Shaping a minibinder against the dipteran protein CSON005956

Target sequence: MTLARNVTALSGKSAYLSCRVINLGNKTVSFVRHRDLHILTVGTYTYTSDQRFTATYHRDINEWTLQIKWAQKRDAGAYECQISTQPVKSFSIDLNIVGKLHIKQKKISSSNFYLVEY

Starting binder, a helical minibinder of 71 residues: MEKRPVDIKELVDIVMEEVEETGGDAEEAKKRVIEELKARNVLISEEVMPLIDLLIYIAIRIYRRRRRRRQ

The site on CSON005956 is a face of strands edged by loops. The target's strands offer hydrophobic Val32, Leu37, Ile39 and Val42 beside polar Ser30, Glu80 and Gln82. Its loops add the stretch from His34 to Asp36, the aromatic Tyr45 and Tyr47, and Ser84, Gln86 and Val88. The binder's first helix meets the tyrosines, while its third lies across the strands. All structures and binding outcomes here are computational estimates, and none has been measured.

We begin with Leu51→Gln, in the third helix, where the leucine rests against the target's Thr28. The mutation appears neutral for predicted binding and is not kept. Glutamine makes the same contact, which suggests that this spot does not need a strictly hydrophobic side chain.

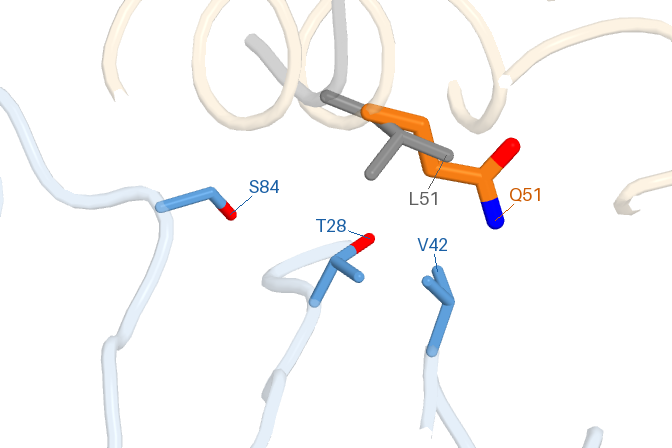
Leu51→Gln near the target's Thr28, Val42 and Ser84, with the old side chain gray, the new one orange and target residues blue. These views use one predicted model apiece and draw its polar contacts as dashes; the discussion ignores those that don't recur across predictions.

Asp13→Tyr replaces a first-helix residue that hydrogen bonds to the target's Tyr47. The binder is expected to attach with equal firmness, so aspartate stays. The tyrosine finds no steady partner, while binder Leu54 picks up the target's Ser30 and binder Tyr57 its Gln82. Either the hydrogen bond matters little or these gains offset its loss.

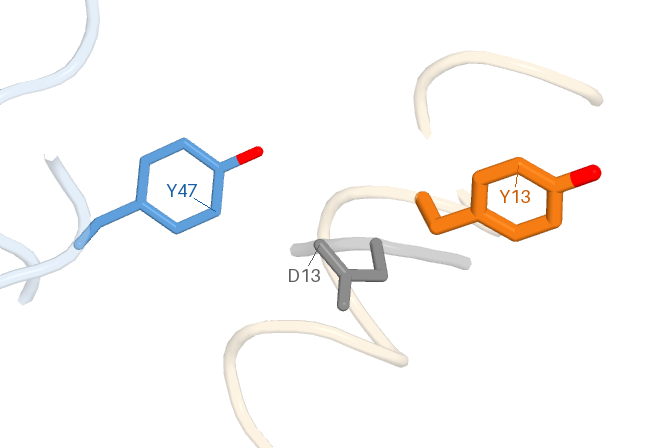
Asp13→Tyr beside the target's Tyr47.

Arg61→Tyr alters a third-helix residue that lies against the target's Leu37 and forms a salt bridge with its Glu80. The computed effect, judged against the best design so far, is a reduction in binding. Tyrosine keeps the Leu37 contact but has no charge to pair with Glu80, the likely cause. Binder Leu51 also loses the target's Thr28, and binder Arg65 its bond to the His34 backbone.

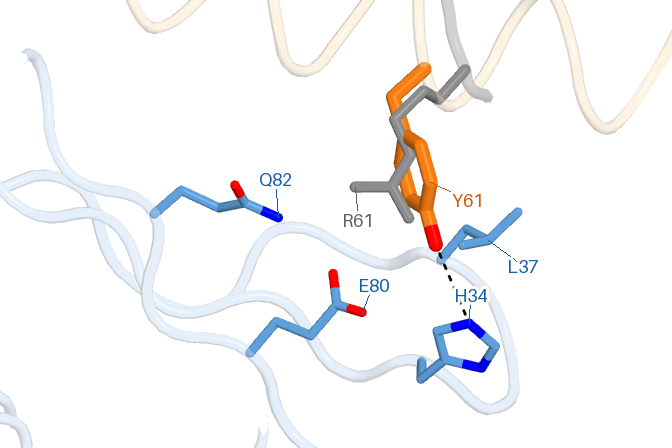
Arg61→Tyr among the target's His34, Leu37, Glu80 and Gln82.

Arg61→Leu changes the same arginine, with its contacts to the target's Leu37 and Glu80. The predicted outcome is a decline. Leucine hardly reaches Leu37 and cannot form the salt bridge. Both replacements point to a need for length and positive charge, so arginine remains.

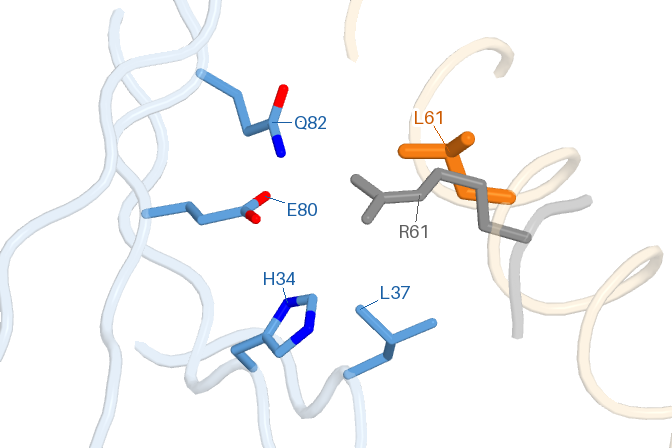
Arg61→Leu with the target's Leu37 and Glu80 nearby.

Asp25→Arg reverses a charge in a binder loop that has no steady contact with the target. In the model it appears neutral, and it is dropped. The arginine finds no partner either, as we would expect so far from the site.

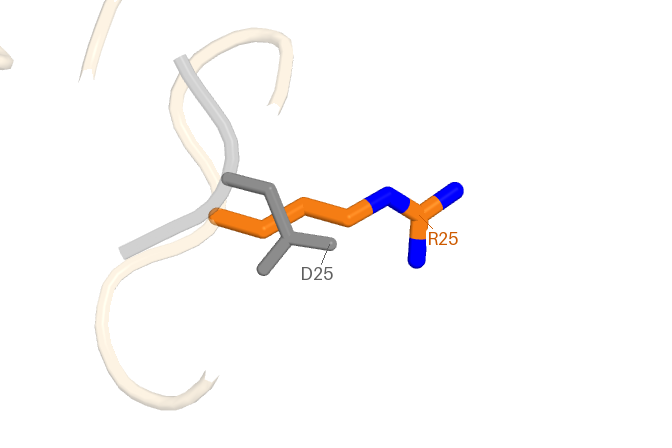
Asp25→Arg, with no target residue close enough to draw.

Leu54→Met sits in the third helix, where leucine touches the target's Gln82, Ser84 and Val88. The binder is predicted to attach more firmly, and this becomes the best design so far. Methionine retains those partners and adds the target's Ser30 and Ile83, while binder Pro50 settles against Ser84. Its longer, unbranched chain probably follows the strand surface more closely.

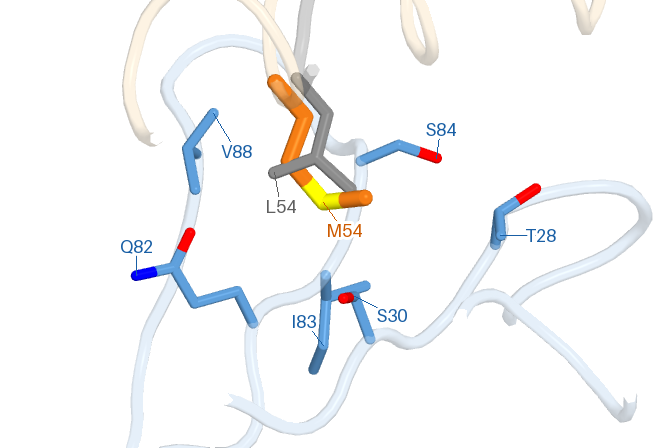
Leu54→Met among the target's Ser30, Gln82, Ile83, Ser84 and Val88.

In Lys9→Phe + Arg65→Phe, the first-helix lysine lies along the target's Tyr45 and Tyr47. The third-helix arginine touches the target's Leu37 and hydrogen bonds to the backbone of His34 and Arg35. The computed effect is a large reduction in binding, and the pair is discarded. Phe9 keeps both tyrosines, and Phe65 keeps only Leu37. Rigid rings may fit these loops poorly, but we cannot assign the loss to either mutation.

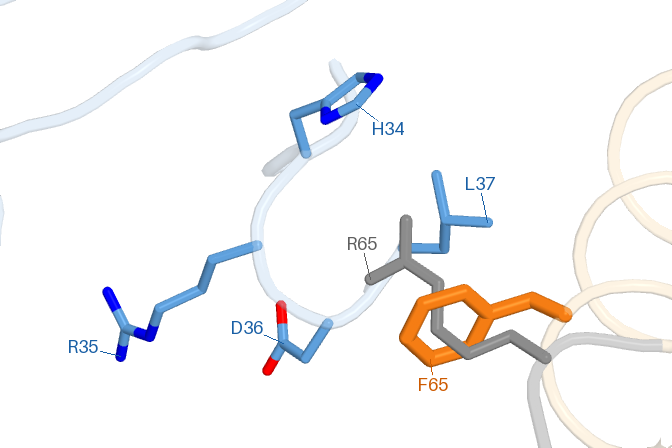
Arg65→Phe beside the target's His34, Arg35, Asp36 and Leu37.

Ile62→Lys changes a third-helix residue that leans on the target's Leu37. The predicted outcome is an improvement, and lysine joins Met54 in the best design so far. It still covers Leu37 and now hydrogen bonds to the backbone of the target's Asp36, while binder Arg65 gains a bond to His34. A carbon stem with a polar tip plausibly suits this border between hydrophobic strand and exposed loop.

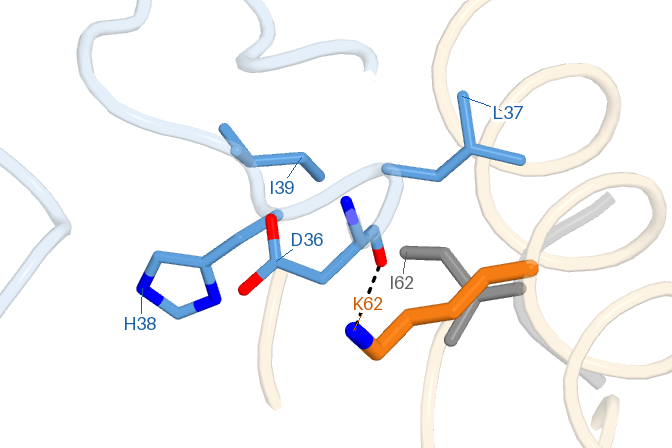
Ile62→Lys beside the target's Asp36, Leu37, His38 and Ile39.

Pro50→Asn falls early in the third helix, where proline touches the target's Ser84. It appears neutral for modelled binding, so proline is retained. Asparagine holds that contact and adds a hydrogen bond to the target's Gln86. An exposed bond may earn little because it merely replaces bonds to water.

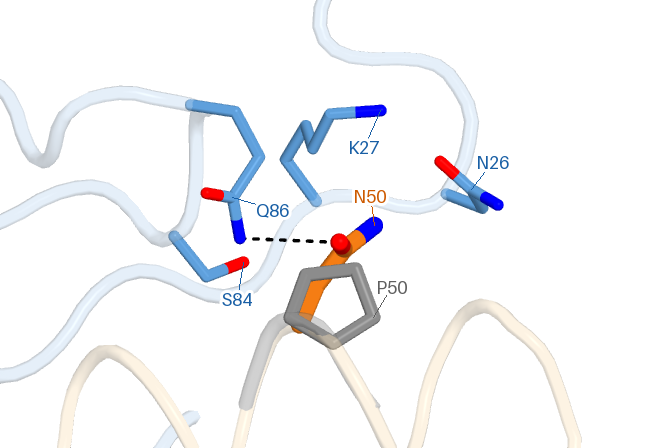
Pro50→Asn near the target's Asn26, Ser84 and Gln86.

With Asp53→Phe + Tyr57→Phe, we alter an aspartate that at this stage only grazes the target's Gln86, and a tyrosine that rests on its Gln82 and Val88. The binder is expected to hold just as firmly, and neither mutation is kept. Each phenylalanine repeats its predecessor's contacts, suggesting that the ring at 57 matters more than the hydroxyl.

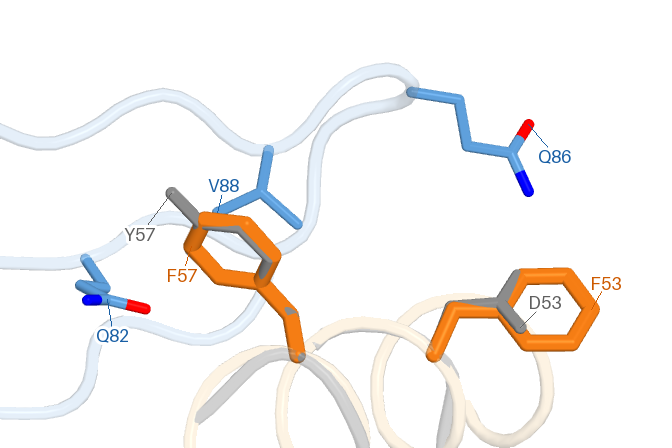
Asp53→Phe + Tyr57→Phe facing the target's Gln82, Gln86 and Val88.

Lys30→Arg lies in the binder's second helix, with no steady target contact. Its computed effect is neutral, and it is set aside. Arginine preserves the charge and likewise stays clear of the target.

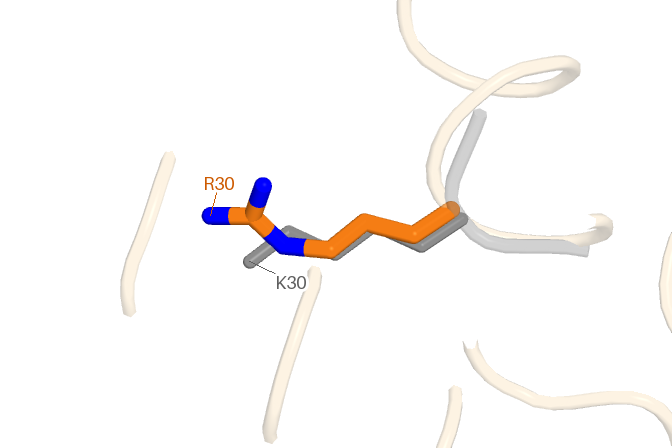
Lys30→Arg, with no target residue within drawing range.

Next comes Val12→Glu + Met54→Asn. The first-helix valine touches the target's Tyr47, and the methionine now spans its Thr28, Ser30, Gln82, Ile83, Ser84 and Val88. The predicted outcome is a steep decline, and the pair is rejected. The model cannot place this binder reliably, so there are no new contacts to read. Making both hydrophobic positions polar probably removes too much packing, though their shares are unknown.

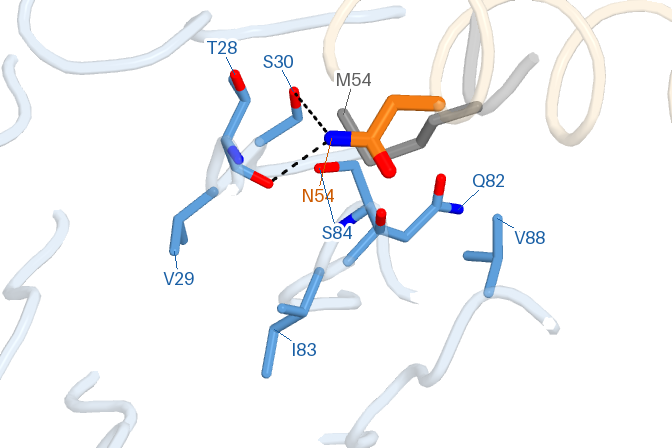
Met54→Asn with the target's Ser30, Gln82, Ile83, Ser84 and Val88.

Ile58→Thr + Arg65→Leu changes two third-helix residues. The isoleucine contacts the target's Val32, Ile39 and Gln82, while the arginine touches Leu37 and hydrogen bonds to His34 and Arg35. The pair appears to boost predicted binding, and both enter the best design so far. Thr58 keeps Val32 and Ile39 and hydrogen bonds to Gln82, which binder Tyr57 no longer touches. Leu65 trades the arginine's bonds for packing against the target's Asp36 and Leu37.

Threonine's methyl and hydroxyl seem well matched to a partly polar patch, but neither mutation is tested alone. The arginine's hydrogen bonds are evidently dispensable here, so their loss is unlikely to be the whole explanation for the design with Phe65.

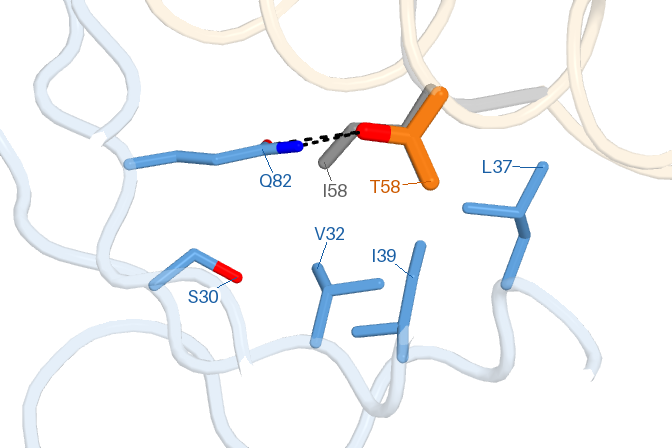
Ile58→Thr among the target's Val32, Ile39 and Gln82.

In Met16→Phe + Met54→Leu, Met16 of the first helix just brushes the target's Ile39, and Met54 covers its broad patch around Gln82. The binder is predicted to attach with equal firmness, so both methionines stay. Leu54 touches only the target's Gln82, Ile83 and Ser84, but Phe16 now presses on Ile39 and binder Leu51 reaches Val42. These gains may balance leucine's smaller footprint.

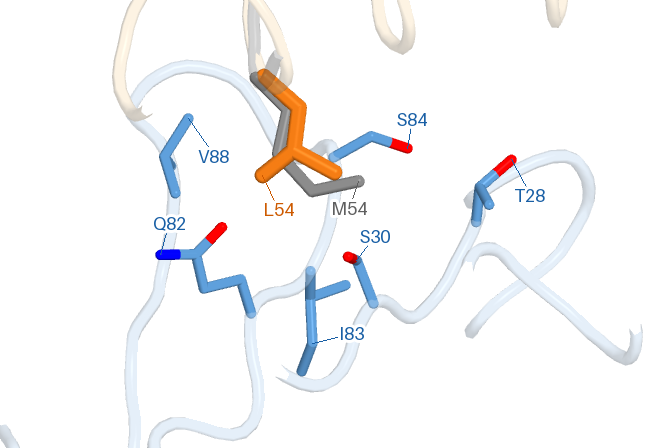
Met54→Leu near the target's Thr28, Ser30, Gln82, Ile83, Ser84 and Val88.

Asp53→Asn + Met54→Phe replaces an aspartate now hydrogen bonded to the target's Gln86, along with the neighboring methionine on the strands. The computed effect is a sharp reduction in binding, and the pair is dropped. Asn53 touches Gln86 without the bond. Phe54 loses the target's Thr28 and Ile83, although binder Leu51 gains Val42. Since position 53 tolerated an earlier change, the stiff ring at 54 is the likelier cause, though it is not isolated.

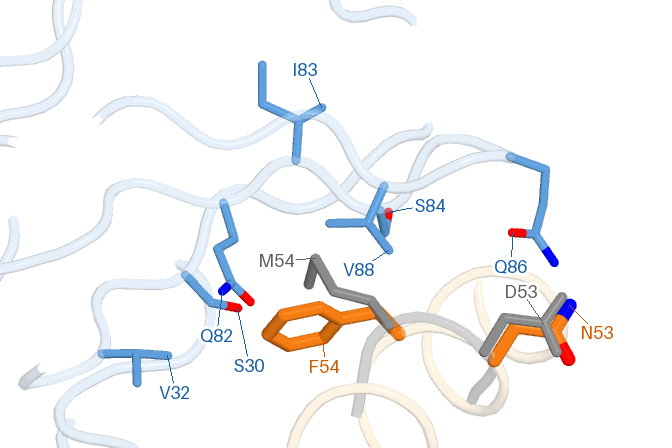
Asp53→Asn + Met54→Phe beside the target's Ser30, Gln82, Ser84, Gln86 and Val88.

Lys9→Arg + Met54→Pro changes the lysine on the target's Tyr45 and Tyr47 and the methionine on its strands. The predicted outcome is a large decline, and neither is kept. Arg9 leaves Tyr45 but touches Tyr47 and bonds to its backbone. Pro54 reaches only the target's Ser84 and Val88. Binder Glu47 and Pro50 lose the target's Asn26 and Ser84, respectively, while binder Leu51 gains Val42. Proline is short and lacks the backbone hydrogen a helix needs, so it probably disturbs the fit, though Arg9 may contribute.

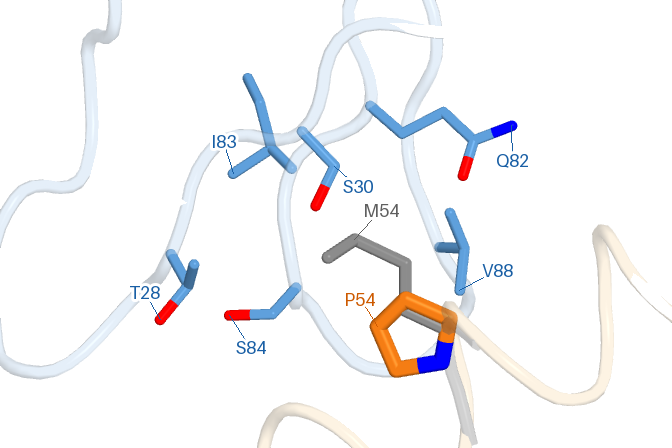
Met54→Pro near the target's Ser30, Gln82, Ser84 and Val88.

Asp53→Gln revisits the aspartate bonded to the target's Gln86. It appears neutral in the prediction and is not adopted. Glutamine makes the same hydrogen bond, so negative charge seems unnecessary here.

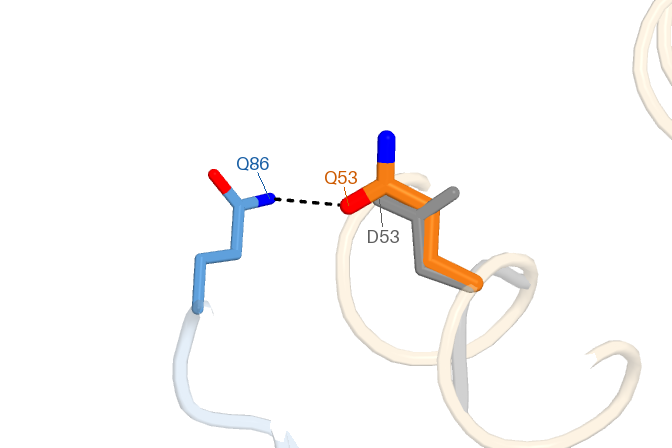
Asp53→Gln facing the target's Gln86.

Lys62→Asn shortens the residue that covers the target's Leu37 and bonds to its Asp36 backbone. The binder is expected to attach equally firmly, and lysine stays. Asparagine keeps both interactions and also bonds to the Leu37 backbone. This suggests that the earlier gain at 62 comes from hydrogen bonding more than from charge.

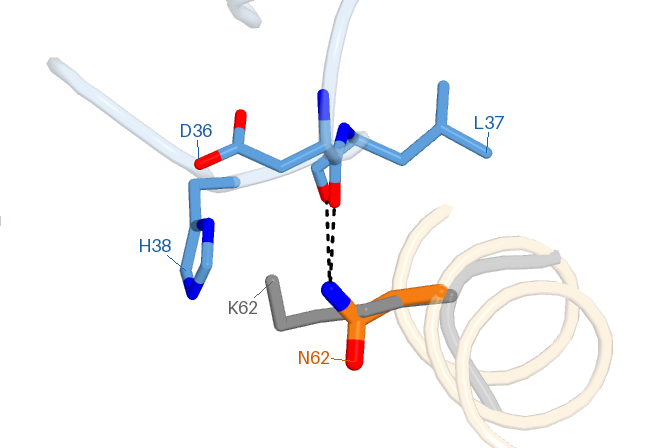
Lys62→Asn beside the target's Asp36, Leu37 and His38.

The best design overall carries Leu54→Met + Ile58→Thr + Ile62→Lys + Arg65→Leu. It is predicted to bind far better than the starting binder, with a confidently modelled interface in which binder Arg69 also bonds to the backbone of the target's Arg35.

Final binder: MEKRPVDIKELVDIVMEEVEETGGDAEEAKKRVIEELKARNVLISEEVMPLIDMLIYTAIRKYRLRRRRRQ

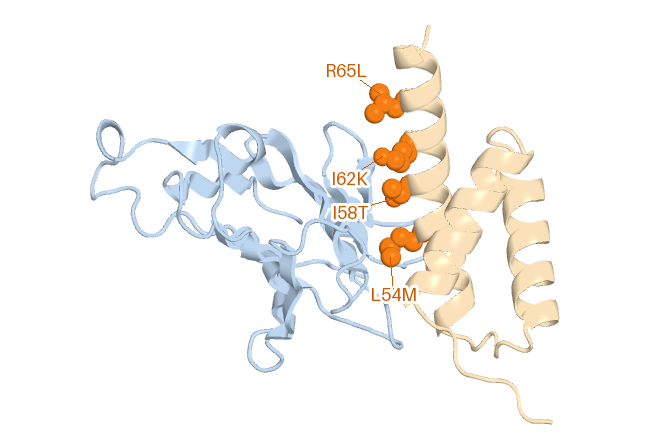
The final complex, with the target pale blue, the binder pale orange and the side chains that differ from the start as orange spheres.

For this target, the predictions favor an interface carried by the binder's third helix. Position 54 suits a flexible hydrophobic side chain, preferably methionine, spread from the target's Ser30 to Val88. Position 61 wants a long, positive one for the target's Leu37 and Glu80, and position 62 a hydrogen bond donor for its Asp36 backbone. Thr58 and Leu65 are favored as a pair, combining hydrophobic packing with a bond to the target's Gln82. The first helix supplies Ile8, Lys9 and Val12 against the target's tyrosines, while binder positions 13, 50, 51 and 53 appear tolerant.

The predictions argue against removing the charge at 61. Though each was seen only in a paired mutation, they also caution against asparagine, phenylalanine or proline at 54, glutamate at 12, and phenylalanines at 9 and 65. Surface changes away from the site are expected to do little.